# Fitting a minibinder to a C-glycoside deglycosidase domain

A methionine at the very start of the target's chain marked this binding site. With it lay a short helix bearing an isoleucine and an arginine, and a loop presenting a leucine. The target was a C-glycoside deglycosidase beta subunit domain-containing protein from the Asgard group, and the binder was a helical miniprotein of 70 residues. All structures and binding changes described here were computed, not measured.

Target sequence: MKIPASILKRLYVKNSLTNLDDGFSFKIKNSLSNGTATSMSPVTVDGTEYALDKIVIRSQDGEVNANDVSESNAFIIKVGVEVEIHVKADPLPDGAHTIGIGLQTKEIGGIAFEVDDEI

Starting binder: SDREIMRKIKSLLAQIKALLEKYPQARAKYQDAYDFAARDVGKVPLEDMLEFLRSLLASVRAAVIIEINQ

Predicted complex (target, then binder):
Amino acid sequence: MKIPASILKRLYVKNSLTNLDDGFSFKIKNSLSNGTATSMSPVTVDGTEYALDKIVIRSQDGEVNANDVSESNAFIIKVGVEVEIHVKADPLPDGAHTIGIGLQTKEIGGIAFEVDDEI
Amino acid sequence: SDREIMRKIKSLLAQIKALLEKYPQARAKYQDAYDFAARDVGKVPLEDMLEFLRSLLASVRAAVIIEINQ
Repeated sequence: MKIPASILKRLYVKNSLTNLDDGFSFKIKNSLSNGTATSMSPVTVDGTEYALDKIVIRSQDGEVNANDVSESNAFIIKVGVEVEIHVKADPLPDGAHTIGIGLQTKEIGGIAFEVDDEI
Repeated sequence: SDREIMRKIKSLLAQIKALLEKYPQARAKYQDAYDFAARDVGKVPLEDMLEFLRSLLASVRAAVIIEINQ
């Protein structure tokens, strides 16, 4: 199944971008079909890359560090599951931000898209 | 034209819906993708929605063929 970026952007949970004590987070909801992520690309915010060892992926089933996601340690994203992406970094300034998100998946290969949100 | 593309989108949605109503294994796999697309018609570029729905219908048809052969 081929999924255009404009469709993928709709998986982003609008208004979910927020600052935390140790960084910031945002949410994606898998509203399409079961997915198997075999790697994650660094998150970008306004063109700044955040390294995978600073990224935690959380769902109702637990959490995994983004740098641990691999072919042998895939992250399963069942349809209907909401996933929090927590980036350990300095807080983001108030206002609008552009977030870049990328994954490699077994089902459809590489996916990447950008979304806008604000704090 | 946008009117012609929208007509194709509605036809694809109807074809997918009919298959999912008839084939429960295909429905379990693809109903959420159908609902997601149907919700967002008019909220994304029409050409992108058309491309997605053509791909979704192909995936649903493949799943139906597997289901029929079980």

## Round 1: D48→W and E51→W

On binder helix 3, D48 hydrogen-bonded to target S6, E51 formed a salt bridge with target K2, and both rested against target P4. Replacing both with tryptophan was predicted to hurt binding badly. The variant could not be placed reliably, perhaps because of the added bulk or the lost polar partnerships.

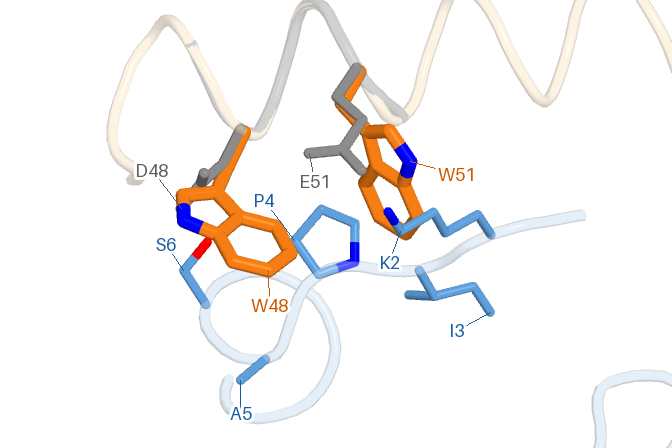
D48→W and E51→W overlaid on the earlier pose near target K2, P4 and S6, with old side chains gray, new ones orange and target residues blue. These views use one predicted model apiece and draw its polar contacts as dashes; the text counts only contacts that most of the models share.

## Round 2: A33→F and S59→D

A33, on binder helix 2, shared a backbone hydrogen bond with target L32, while S59 on helix 3 grazed target M1. Following these mutations, the binder was expected to bind more tightly, and it became the best design so far.

F33 gave up the backbone bond and lay against target M1 and S33. D59 hydrogen-bonded to M1's backbone, and binder Y30 also reached M1. Enclosing the methionine may have helped, though neither mutation could be credited alone.

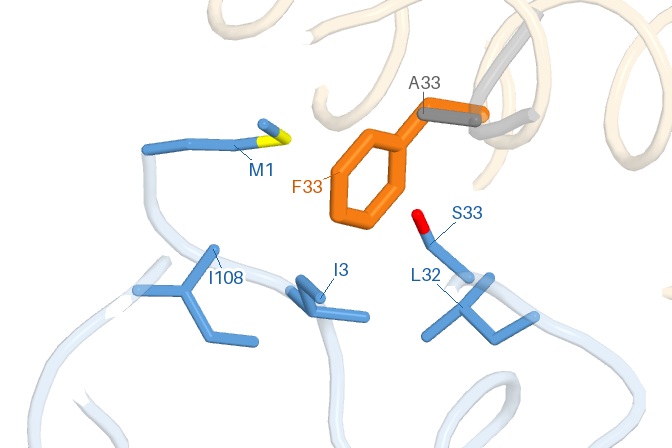
A33→F near target M1, L32 and S33, with the old binder overlaid on the new pose.

## Round 3: Y30→R

Y30, on binder helix 2, leaned on target M1. The arginine variant seemed, by prediction, to bind less strongly than the best design so far. R30 found no lasting partner, and binder D59 lost its hydrogen bond to M1. An aromatic ring probably suited the greasy methionine better than a charged chain did.

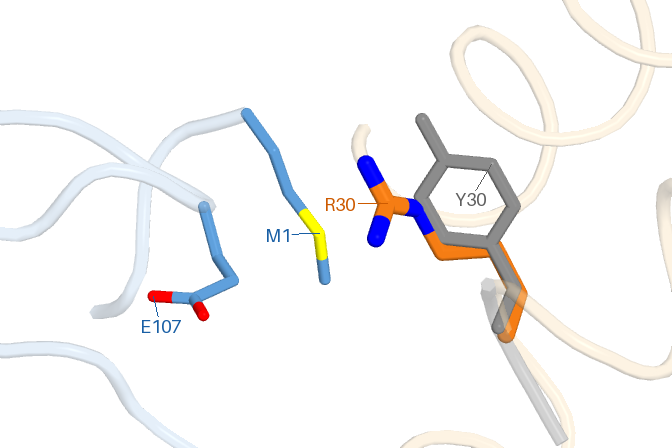
Y30→R with target M1 and E107.

## Round 4: K43→Y and S55→K

Binder loop residue K43 lay against target R10 despite their like charges, bonding to it through its own backbone. S55 on helix 3 hydrogen-bonded to the backbone of target K2. The computed effect of mutating both was a large reduction in binding.

Y43 still touched R10 and K55 met target M1, but both hydrogen bonds vanished, as did binder D59's bond and Y30's contact with M1. These losses apparently outweighed any relief from charge repulsion.

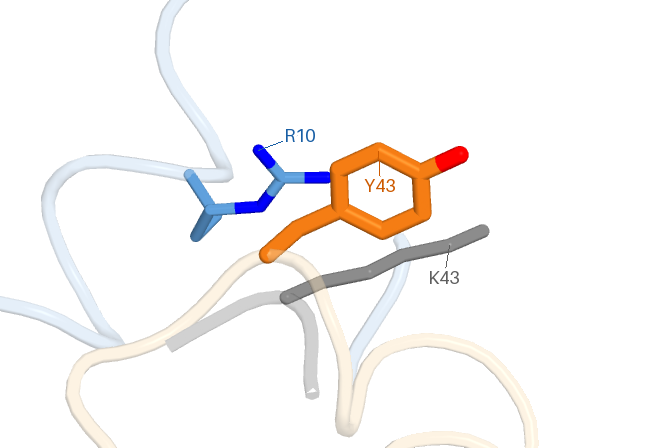
K43→Y beside target R10.

## Round 5: E51→L

Binder E51 now rested only on target P4. Leucine here looked neutral for predicted binding and was not kept. L51 merely brushed the proline, suggesting that this position contributed little.

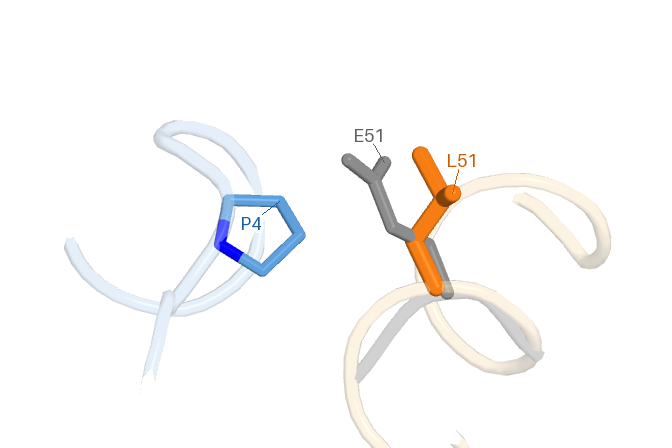
E51→L beside target P4.

## Round 6: D40→E

D40, on binder helix 2, formed a salt bridge with target R10. Following the change to glutamate, modelled binding was tighter, and the mutation was carried forward.

The salt bridge persisted, while binder K43 lost its backbone bond to R10. The extra methylene may have let the charges meet more comfortably, although the contacts alone did not explain the gain.

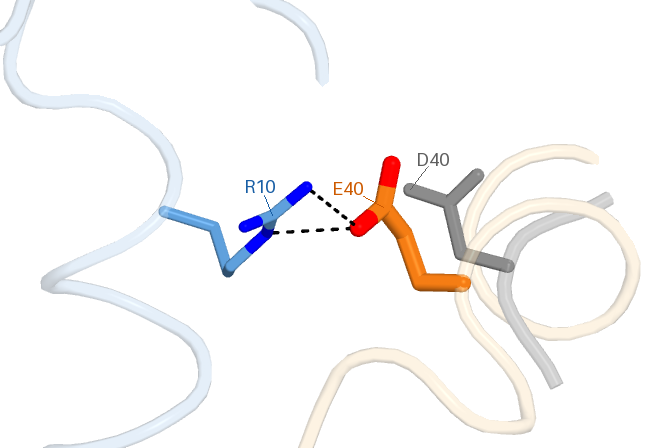
D40→E beside target R10.

## Round 7: F36→Y and F52→D

F36 on binder helix 2 touched target I7, R10 and L32, and F52 on helix 3 covered target M1, I3, P4 and I7. The variant was predicted to bind far less strongly than the best design so far, and no dependable arrangement emerged. A carboxylate among nonpolar side chains was a plausible cause, though the tyrosine's effect was not separated.

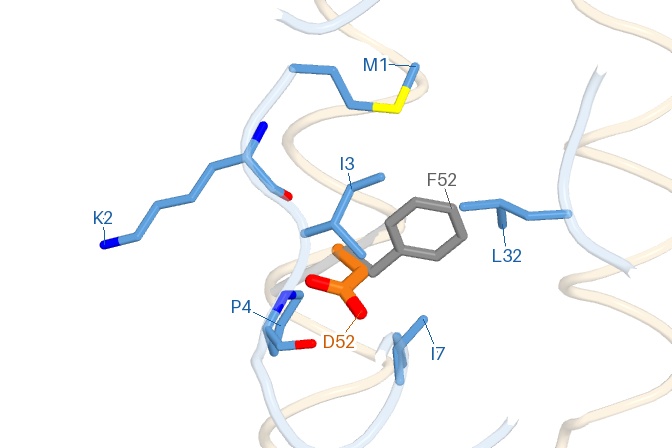
F52→D overlaid on the earlier pose among target M1, I3, P4 and I7.

## Round 8: E40→F and F52→D

The same aspartate replaced binder F52, this time alongside a mutation of E40, the charged partner of target R10. Together they sharply reduced computed binding. The binder's placement was again uncertain, and the loss of either the salt bridge or the aromatic contact could have been responsible.

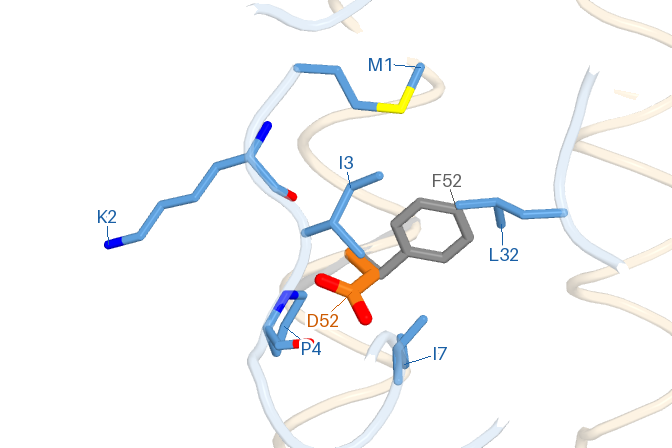
F52→D from this variant, overlaid on the earlier pose near target M1, I3 and I7.

## Round 9: D32→S and F33→A

On binder helix 2, D32 touched target S33, and F33 touched target M1, L32 and S33. The smaller pair was predicted to help binding and gave the new best design so far.

S32 made only glancing contact, but A33 recovered its backbone hydrogen bond with target L32. Binder F36 gained target L11, and binder S55 settled against target M1 and K2. Less bulk may have let the helix sit closer to the target's loop, though the credit belonged to the pair.

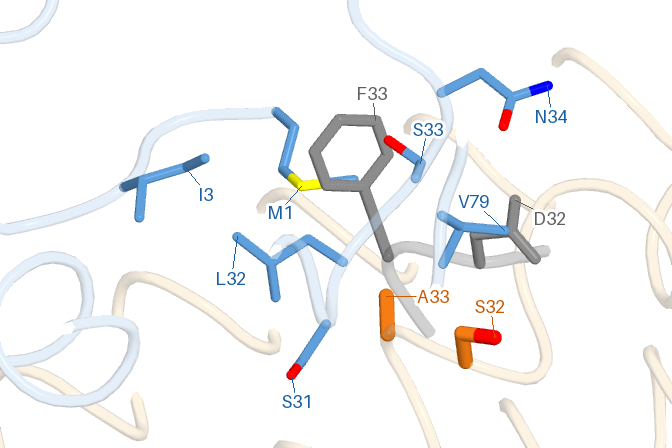
D32→S and F33→A near target S31, L32, S33 and V79.

## Round 10: A33→L and D59→S

Binder A33 and D59 hydrogen-bonded to the backbones of target L32 and M1, respectively. Following their replacement, the binder was expected to hold less tightly.

L33 touched target L32 and S33 without the backbone bond, and S59 scarcely reached M1. A new hydrogen bond from binder S32 to the L32 backbone apparently failed to compensate.

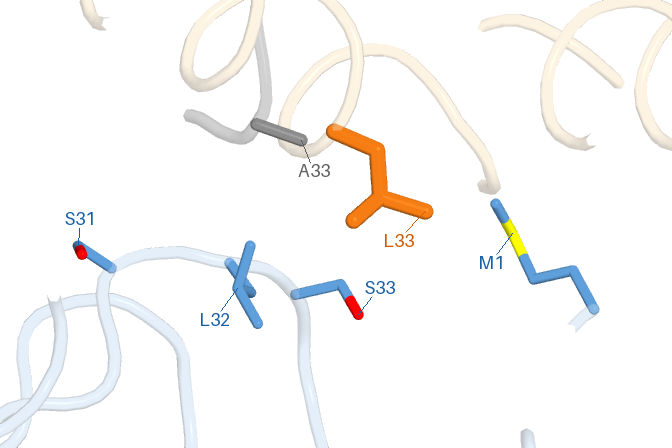
A33→L near target M1, L32 and S33.

## Round 11: D48→K

Binder D48 sat against target P4 and hydrogen-bonded to target S6. The lysine variant seemed weaker in the prediction than the best design so far. K48 kept the proline contact but lost the bond, suggesting that the serine favored a short hydrogen-bond acceptor.

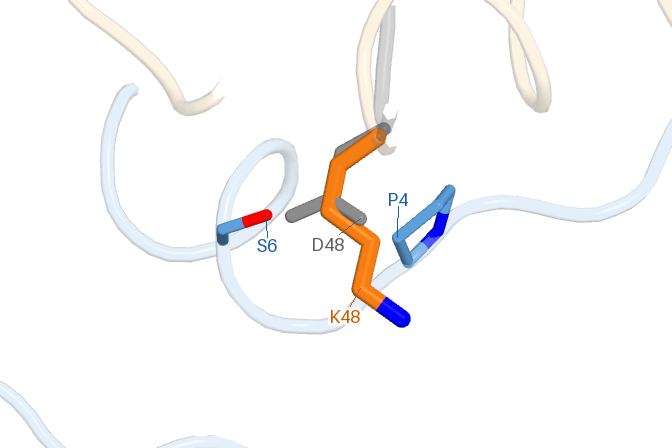
D48→K beside target P4 and S6.

## Round 12: D48→I and F52→I

Isoleucine replaced both binder D48, the partner of target S6, and F52, which covered target M1, I3 and I7. The modelled effect was a steep fall in binding, with no trustworthy placement. Isoleucine's side chain offered neither an acceptor nor a broad ring, and either absence might have mattered.

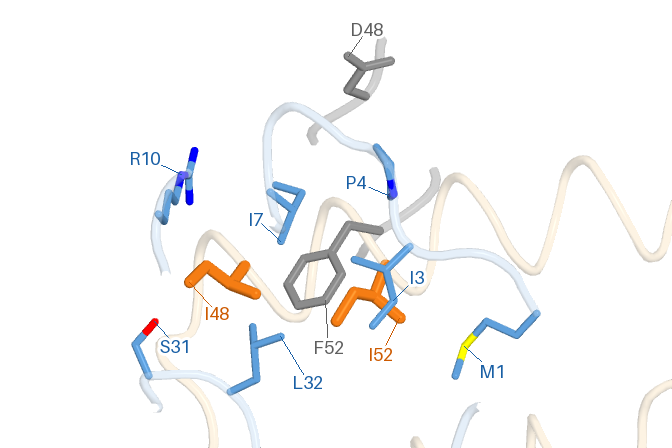
D48→I and F52→I near target M1, I3, P4 and I7.

## Round 13: M49→Y

M49, on binder helix 3, nestled against target I7. Tyrosine was predicted to hurt binding severely. Y49 hardly reached I7, although binder V44 gained contact with target S6. The rigid ring probably could not follow the surface as flexible methionine had.

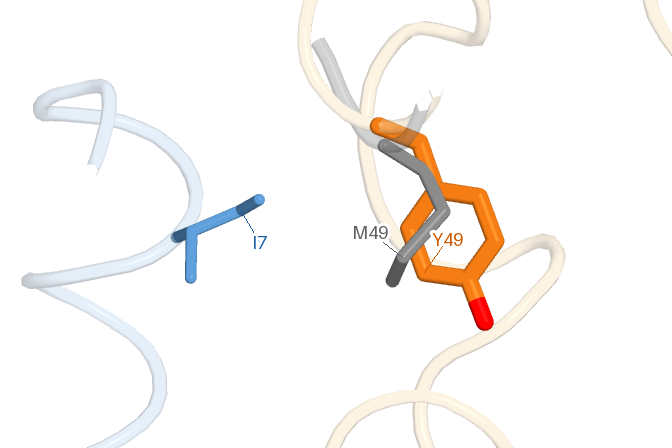
M49→Y beside target I7.

## Round 14: F36→P and S55→E

Binder F36 spanned target I7, R10, L11, S31 and L32, while binder S55 bonded to the backbone of target K2. Following these mutations, expected binding was far weaker, and the complex had no reliable geometry. Proline removed the ring and may have distorted helix 2, and glutamate lacked serine's hydroxyl.

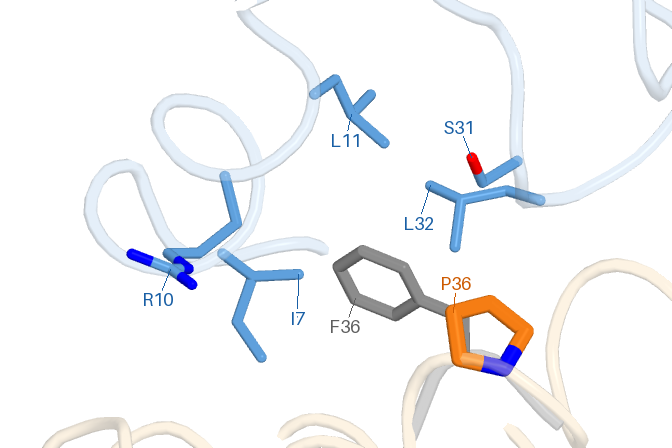
F36→P overlaid on the earlier pose among target I7, R10, L11, S31 and L32.

## Round 15: S55→A and D59→E

Binder S55 and D59 hydrogen-bonded to the target backbone at K2 and M1. The variant was computed to bind about as strongly as the best design so far, which stayed in place.

Both bonds disappeared, but A55 and E59 still touched M1, and binder L56 replaced Y30 against it. Packing around the methionine may have made up the difference.

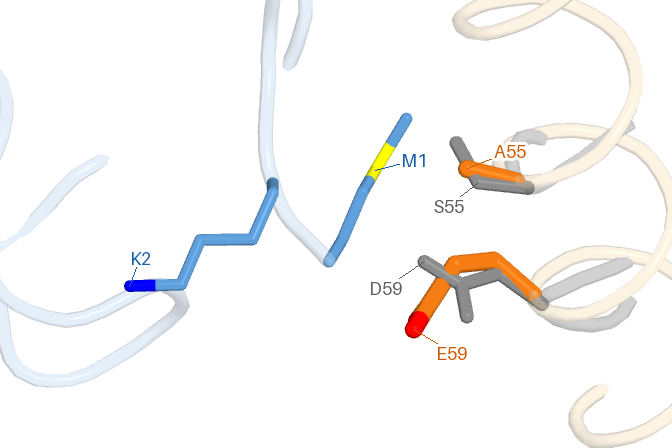
S55→A and D59→E beside target M1 and K2.

## Round 16: D59→S

Binder D59, bonded to target M1, was now mutated alone. This did essentially nothing to predicted binding, and aspartate was retained. S59 only skimmed M1, while binder L56 again took over from Y30.

The result pointed to A33→L as the likely liability in round 10. It also left the value of D59 in round 2 uncertain.

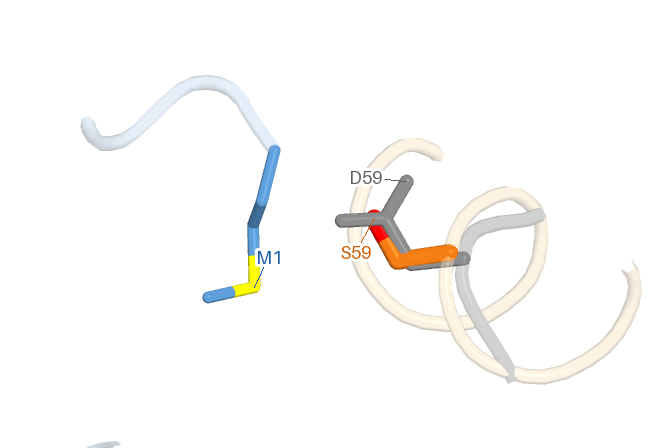
D59→S beside target M1.

## Round 17: M49→R and E51→Q

Binder M49 contacted target I7, whereas E51 only grazed target K2 and P4. Mutating both was predicted to hurt binding greatly. R49 held no stable contact, and Q51 remained peripheral. As with tyrosine, loss of the fit against I7 was the likeliest explanation, although arginine was not tested alone.

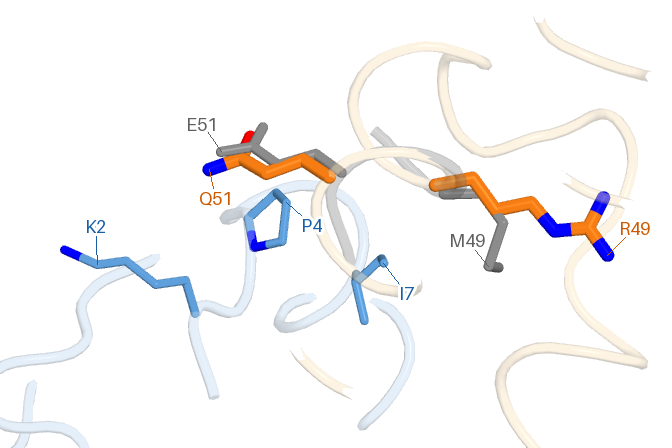
M49→R and E51→Q near target K2, P4 and I7.

## The final design

The best design overall came from round 9. It carried D32→S, D40→E and S59→D, with position 33 back at alanine. Its predicted binding was far better than the starting binder's, and its interface was modelled with confidence.

Final binder: SDREIMRKIKSLLAQIKALLEKYPQARAKYQSAYDFAAREVGKVPLEDMLEFLRSLLADVRAAVIIEINQ

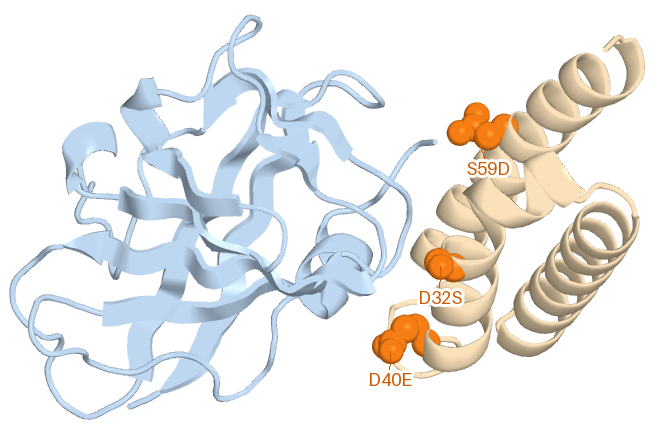
The final complex, with the target pale blue, the binder pale orange and side chains that differ from the start as orange spheres.

## What this target wanted

The predictions favored a nonpolar center, with binder F52 over target M1, I3 and I7, binder M49 against I7, and binder F36 between the target's helix and L32. The evidence was most direct for M49, since the phenylalanines were only mutated alongside other residues.

Around that center, they favored glutamate at binder position 40 for target R10, aspartate at 48 for target S6, and tyrosine over arginine at 30 beside target M1. Small residues at binder positions 32 and 33 fared best, with alanine at 33 allowing the backbone bond to target L32. Binder positions 51 and 59 were more forgiving, and 55 tolerated alanine when paired with E59.

The predictions argued against tyrosine at 49 and lysine at 48. On the less direct evidence of paired mutations, they also disfavored a charge at 49 or 52, leucine at 33, proline at 36 and long charged side chains at 55.